Student: How does a binder grip a surface crowded with glutamates and aspartates, with leucines and aromatic rings lying among them? That is the problem at this site on a type 12 methyltransferase from Hymenobacteraceae.

The target sequence is: MTSSSATSDPLGRALTAYLRGDKSATLTVHTNVSEDEPLPASYFFRSLWEMPDLERRALEECQGRVLDLGAGAGAHALELQNRGFSVRALDVSAGAVQVMHERGVREVAHHNLFDIPATGEQFDTILMLMNGLGLVGTLEGLARFLKHARGFLAPGGQILATSSDVAYLYEDEEGALLIDLNGPYYGEIEYAMTYEGEMGTPFQWLFVEASILQDYAEEAGYELEIVAEDEQQQYLARLTLSAGAHDVNQ

The starting nanobody (VHH) is: EVQLLESGGGEVQPGGSLRLSCAASRFTFRKYSMSWYRQAPGKQREWVSTIFHKGLTKYAESVKGRFTISRDNAKNTLYLQMSSLRAEDTAVYYCARGDLWIYSVKDDELVSVWGQGTLVTVKP

Predicted complex (target, then binder):
Amino acid sequence: MTSSSATSDPLGRALTAYLRGDKSATLTVHTNVSEDEPLPASYFFRSLWEMPDLERRALEECQGRVLDLGAGAGAHALELQNRGFSVRALDVSAGAVQVMHERGVREVAHHNLFDIPATGEQFDTILMLMNGLGLVGTLEGLARFLKHARGFLAPGGQILATSSDVAYLYEDEEGALLIDLNGPYYGEIEYAMTYEGEMGTPFQWLFVEASILQDYAEEAGYELEIVAEDEQQQYLARLTLSAGAHDVNQ
Amino acid sequence: EVQLLESGGGEVQPGGSLRLSCAASRFTFRKYSMSWYRQAPGKQREWVSTIFHKGLTKYAESVKGRFTISRDNAKNTLYLQMSSLRAEDTAVYYCARGDLWIYSVKDDELVSVWGQGTLVTVKP
């Protein structure tokens, strides 16, 4: 295997360092809209009592068999397992997958959410936390995901996802919004992470205002409920397929 | 260099009032949540209050109804109006800037910048 492979995994390396005893392990987050900011690896290892209220509420709303998308170090999956749920945790970081395995998450898969095999397996709850709707990358990715998820969402099943309106990132000192109307949707943010001087591959992360999520949900045949909102304009959404939207012939 | 400079601390009688100020410079103040923390002698630093970029406020239970956090985005200044002060409010009070991104919604926000602190003493 050549060292010229382009893939690096700063998230997986930071999570591994934390699991191995470096409790100060910290990523640097780079975006196209903000100054660099630290992201402590400890945030991925929070216990139930350390989790934000929206995440605790999402865990209370889980039903049946759960698919945890972008599961990170497995904090939510472990809590659900402790409550007796059947959970499959999925992440694109090989290091995160290994960390989850070592922590005792029973079902872990190394997959991109768009590459989940069409095996006929269905889930009663699809979970996307820590602004996890962002995994879809863009509004186009959101539309693709909502269509794709119909293939593994069980009858009566739900998607529980968090997102935010991030227009405030574009405010100037006078409070005016400096948004380029000729560019991509302002919630399509370019991200990269650095750990110990090594930068990972840049990626897109979607933050979507609830009204836009409503439009995309309706187009894809879902009903949207905003279950809760917090003080920082993050919300927890529930998406369910509308009656008659379950496509058996299309 | 980002700077936070507190002022307005002092000595006060029980039941009295004080207004703390925190002058912020070298960042776009209105984008950030801003908080007050305090540390009494021999105790851990504790969260007091937060004001979010859109003006929503949160308070620790021990100060609710007695303290009011506010901000003046035109002057890049954070305030804490303290009233009905008690001996247990004696502490060094710190201004704190939260992270720009919304990683946590718990009372103890991730703090990216701390001020130097201002001492409040409530007489026995």
């Amino acid at each position: 295997m050549t060292s010229s492979s382009a893939t690096s995994d700063p998230l997986g390396r930071a999570l591994t360092a934390y699991l191995r005893g470096d409790k100060s392990a910290t990523l640097t987050v780079h975006t196209n809209v903000s100054e660099d900011e630290p992201l402590p690896a400890s945030y991925f290892f929070r216990s139930l009592w350390e989790m934000p209220d929206l995440e605790r509420r999402a865990l209370e709303e889980c039903q049946g068999r759960v698919l945890d998308l972008g599961a990170g170090a497995g904090a939510h999956a472990l809590e659900l397992q402790n409550r007796g749920f059947s959970v499959r945790a999925l992440d694109v970081s090989a290091g995160a997958v290994q960390v989850m395995h070592e922590r005792g998450v029973r079902e872990v898969a190394h997959h991109n959410l768009f590459d989940i095999p069409a095996t006929g397996e269905q889930f009663d709850t699809i979970l996307m936390l820590m602004n996890g709707l962002g995994l879809v990358g863009t509004l186009e990715g959101l539309a693709r995901f909502l269509k794709h998820a119909r293939g593994f969402l069980a009858p009566g099943g739900q998607i529980l996802a968090t997102s935010s309106d991030v227009a405030y990132l574009y405010e100037d000192e006078e409070g005016a919004l400096l948004i380029d109307l000729n560019g991509p949707y302002y919630g399509e943010i370019e991200y990269a992470m650095t750990y110990e001087g090594e930068m990972g591959t840049p990626f897109q992360w979607l933050f979507v205002e609830a009204s836009i999520l409503q439009d995309y949900a309706e187009e894809a045949g879902y009903e949207l409920e905003i279950v809760a909102e917090d003080e920082q304009q993050q919300y927890l959404a529930r998406l369910t397929l509308s009656a008659g939207a379950h496509d058996v012939n299309q | 260099e980002v700077q936070l400079l507190e002022s307005g601390g002092g000595e006060v009688q029980p039941g009295g009032s004080l207004r703390l100020s925190c002058a912020a410079s070298r960042f776009t103040f209105r984008k950030y949540s801003m908080s007050w923390y305090r540390q009494a002698p021999g105790k851990q630093r504790e969260w007091v209050s937060t004001i979010f970029h859109k003006g929503l406020t949160k308070y620790a239970e021990s100060v609710k109804g007695r303290f009011t956090i506010s901000r003046d985005n035109a002057k890049n200044t954070l305030y804490l109006q303290m009233s009905s002060l008690r001996a247990e409010d004696t502490a060094v009070y710190y201004c704190a800037r939260g992270d720009l991104w919304i990683y946590s919604v718990k009372d103890d926000e991730l703090v990216s910048v701390w001020g130097q602190g201002t001492l409040v003493t409530v007489k026995p």

Tutor: It has to cover nonpolar groups while leaving the carboxylates either water or a polar partner. Every structure and every effect on binding we discuss is a computed prediction, not a measurement. Residues are numbered sequentially along each chain, not by an antibody scheme, and each candidate is compared with the best design so far, the reference.

Student: The start has no reliable pose, so I can't say what its R30, in CDR1, touches. Is the binder improved by R30->S?

Tutor: It appears not; predicted binding worsens. The serine candidate has no trustworthy pose either, so contacts can't explain the loss.

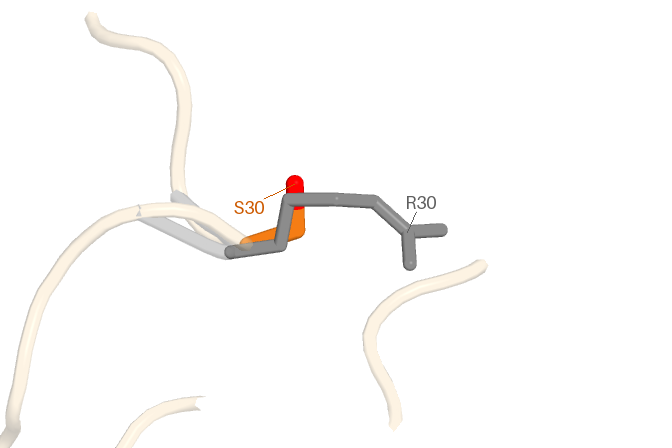
Binder edit R30->S, with the old binder overlaid on the new pose, the old side chain gray and the new orange; target residues, blue in close-ups, are too distant to draw. Each close-up shows one of several predicted models, with close polar atoms joined by dashes; some don't hold up in repeat predictions, and the text doesn't count them.

Student: The binder's Y103, in CDR3, likewise has no assignable partners. What does Y103->H do to the interaction?

Tutor: Nothing notable; the predicted interaction holds. The histidine hydrogen-bonds to target Y168 and Q232 and rests against Q232, which its backbone also bonds to. These contacts bring no clear advantage, so Y103 stays.

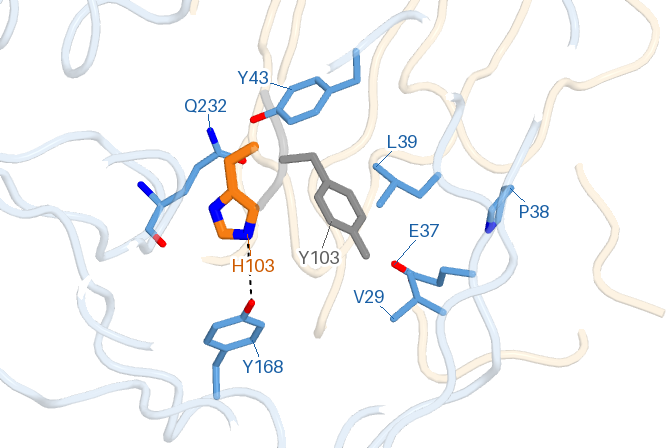
Binder edit Y103->H, with target residues including Y43, Y168 and Q232.

Student: Back at the binder's unplaced R30, does R30->E lose or gain affinity?

Tutor: It loses predicted affinity, and the pose remains uncertain. A carboxylate could be repelled by this acidic site, but neutral serine also fares worse, so losing arginine may be the common cause.

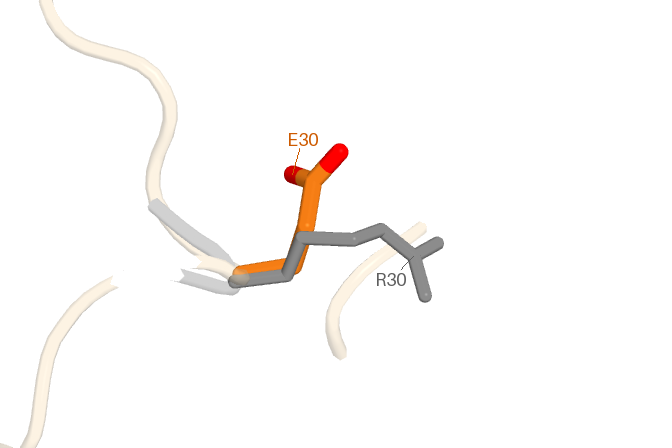
Binder edit R30->E, with the old binder overlaid on the new pose and no target residue near enough to draw.

Student: Is R30->Q, long and polar but uncharged, an upgrade?

Tutor: No, a predicted downgrade, again without a dependable pose. All three replacements remove a positive charge, which suggests that it matters against an acidic surface.

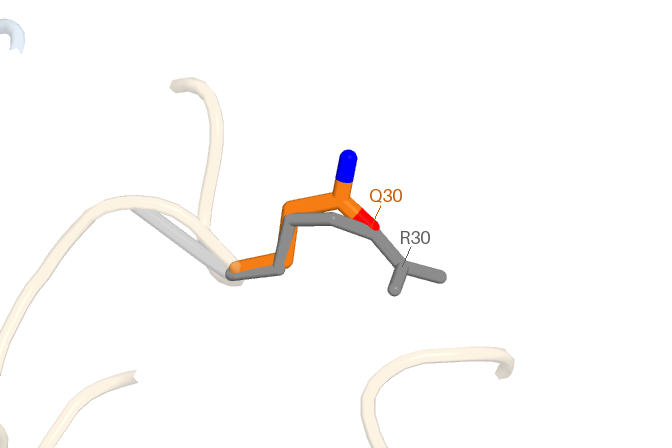
Binder edit R30->Q, with the old binder overlaid on the new pose and no target residue within drawing range.

Student: In CDR2, the partners of F52 are also unknown. Does F52->H improve the binder?

Tutor: Apparently not; computed binding weakens. No clear pose emerges, so a preference for the larger, less polar ring is only a guess. The start remains the reference.

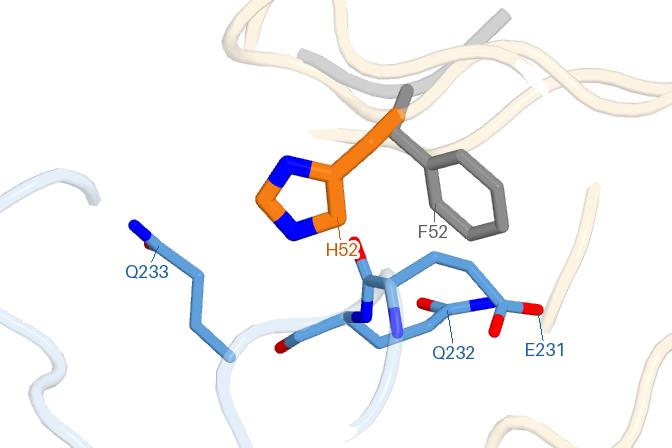
Binder edit F52->H, with target E231, Q232 and Q233.

Student: L56, in the same loop, has no established contacts either. Say what L56->S does to the interaction.

Tutor: It tightens the predicted interaction greatly, and this candidate becomes the reference. There is now a credible pose, with the serine against target E231. A small hydroxyl probably suits that charged neighbour better than a bulky hydrocarbon that keeps water away from it.

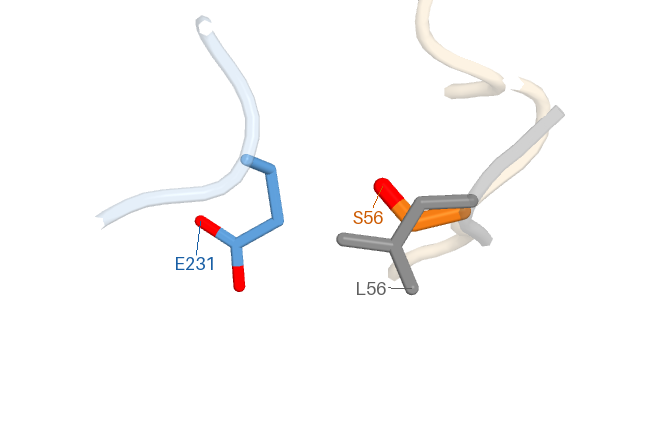
Binder edit L56->S, with target E231.

Student: In this reference, binder H53 lies against target Y168. Does H53->L gain or lose affinity?

Tutor: It loses a great deal of predicted affinity, and the pose becomes unreliable. Histidine's flat, polar ring may fit against the tyrosine in a way that branched leucine cannot.

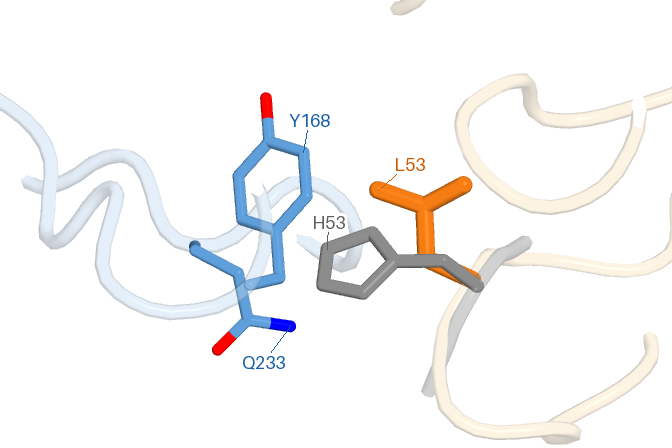
Binder edit H53->L, with target Y168 and Q233.

Student: Binder K54 leans on target Q233. Is K54->Q an upgrade?

Tutor: No, more of a sidegrade in the predictions. Glutamine hydrogen-bonds to the backbone of target E231, but the Q233 contact goes, perhaps an even trade. The reference keeps its lysine.

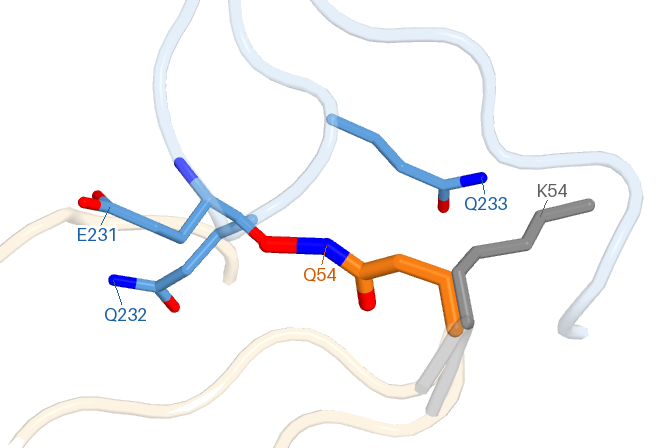
Binder edit K54->Q, with target E231, Q232 and Q233.

Student: In CDR3, L100 touches target S34, E37 and L169, and its backbone hydrogen-bonds to E37. Is the binder improved by L100->P?

Tutor: It appears not; modelled binding hardly changes. Proline still touches target E37 and makes a backbone hydrogen bond to target Y168. Elsewhere, binder R97 gains a salt bridge to E37, and binder W101 reaches target T31 and V33. These gains may just offset the lost leucine contacts. L100 stays.

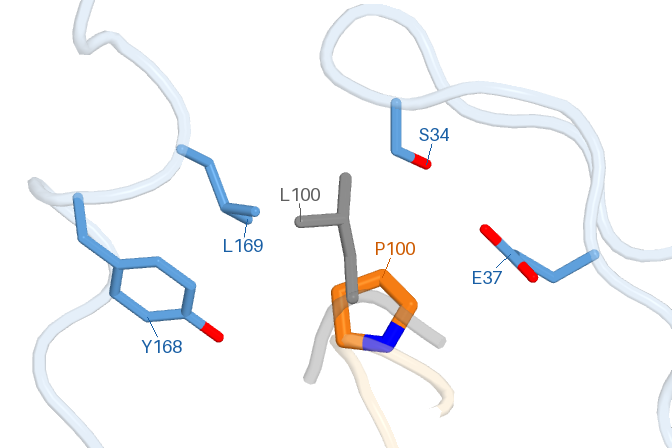
Binder edit L100->P, with target S34, E37, Y168 and L169.

Student: Binder S104 only grazes target R46 and P52. What does S104->R do to the interaction?

Tutor: It loosens it, by prediction. The arginine finds no lasting partner, and binder D99 loses contact with target E37, although binder W101 gains target T31. The long side chain may disturb the loop. Even on an acidic target, extra positive charge need not help.

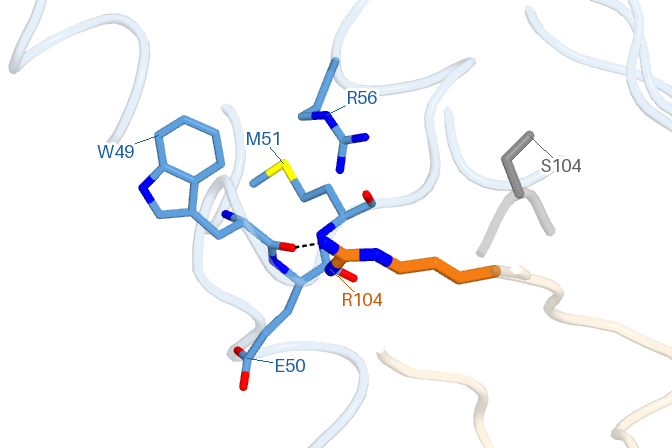
Binder edit S104->R, with the old binder overlaid on the new pose, and target W49, E50, M51 and R56.

Student: Y32, in CDR1, brushes target E35 and E37. Does Y32->F lose or gain affinity?

Tutor: Neither, as computed. Phenylalanine only skims target E37, while binder W101 picks up target T31, L169 and I189. The hydroxyl seems to matter little in this reference, and the edit is not carried forward.

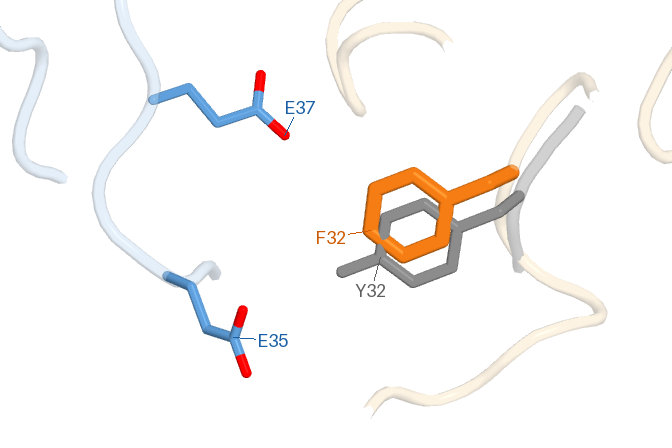
Binder edit Y32->F, with target E35 and E37.

Student: Binder K54 still rests on target Q233. Is K54->T an upgrade?

Tutor: Yes, a predicted upgrade, and it joins S56 in the reference. Threonine hydrogen-bonds to the backbone of target E231 and nestles against Q232 and Q233. Glutamine also makes that bond and removes the charge, without benefit, so the compact threonine's fit is the likelier explanation.

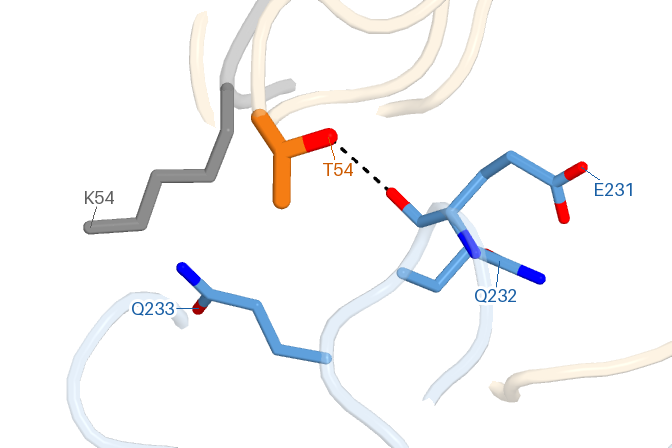
Binder edit K54->T, with target E231, Q232 and Q233.

Student: Binder F52 now sits against target E231 and Q232. Is the binder improved by F52->L?

Tutor: It appears not; predicted binding worsens. Leucine touches the same pair, but binder K58 loses its packing against target E231, and binder W101 its contact with target E37. Since histidine also falls short, the broad, nonpolar phenyl ring may help seat the surrounding interface.

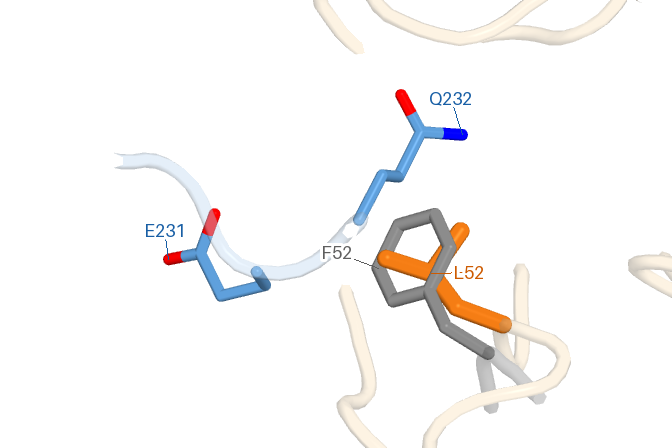
Binder edit F52->L, with target E231 and Q232.

Student: D99, in CDR3, touches target E37, placing two negative charges close together. Say what D99->N does to the interaction.

Tutor: It tightens the modelled interaction and is kept. Asparagine still touches target E37 and hydrogen-bonds to the backbone of target P38, while binder K58 gains a salt bridge with target D53. The amide probably relieves repulsion and supplies a hydrogen-bond donor with almost no change in size.

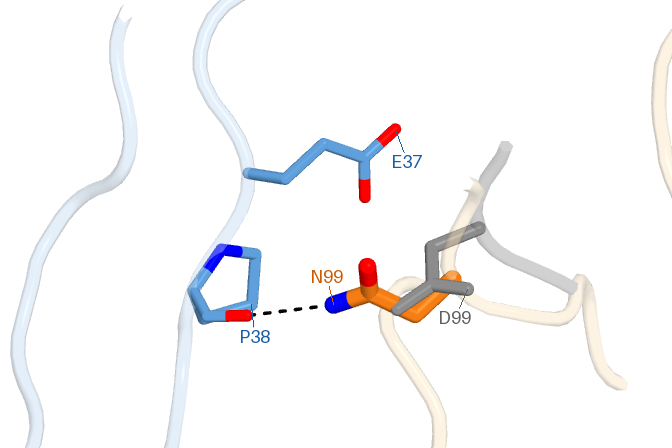
Binder edit D99->N, with target E37 and P38.

Student: Which candidate is best overall?

Tutor: The one carrying L56->S, K54->T and D99->N, which is predicted to bind far better than the start, with a well-defined interface.

Its sequence is: EVQLLESGGGEVQPGGSLRLSCAASRFTFRKYSMSWYRQAPGKQREWVSTIFHTGSTKYAESVKGRFTISRDNAKNTLYLQMSSLRAEDTAVYYCARGNLWIYSVKDDELVSVWGQGTLVTVKP

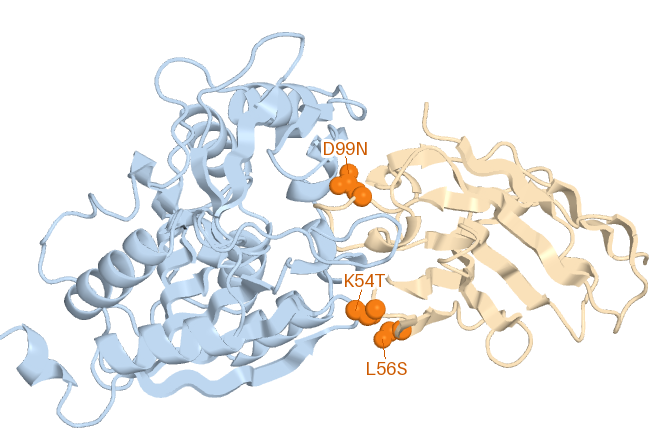
The whole final complex, with the target pale blue, the binder pale orange and side chains that differ from the start as orange spheres.

Student: What does this target want from a binder?

Tutor: In the modelled complex, CDR3 covers the nonpolar patches: W101 meets target V33, L169, Y191 and F207, while I102 and L110 share target Y43. Binder R97 pairs with target E37, and binder K58 with target D53 and E231. No candidate varies these binder positions, so their importance is inferred from contacts.

Among the varied positions, the predictions favor arginine at binder 30, by target E171 and E173, and neutral asparagine at 99, beside target E37. Facing target Y168 and E231 to Q233, they favor a CDR2 with phenylalanine at 52, histidine at 53 and small hydroxyl-bearing side chains at 54 and 56. They disfavor leucine at binder 52, 53 or 56, a carboxylate at 30 or 99, and an unpartnered arginine at 104.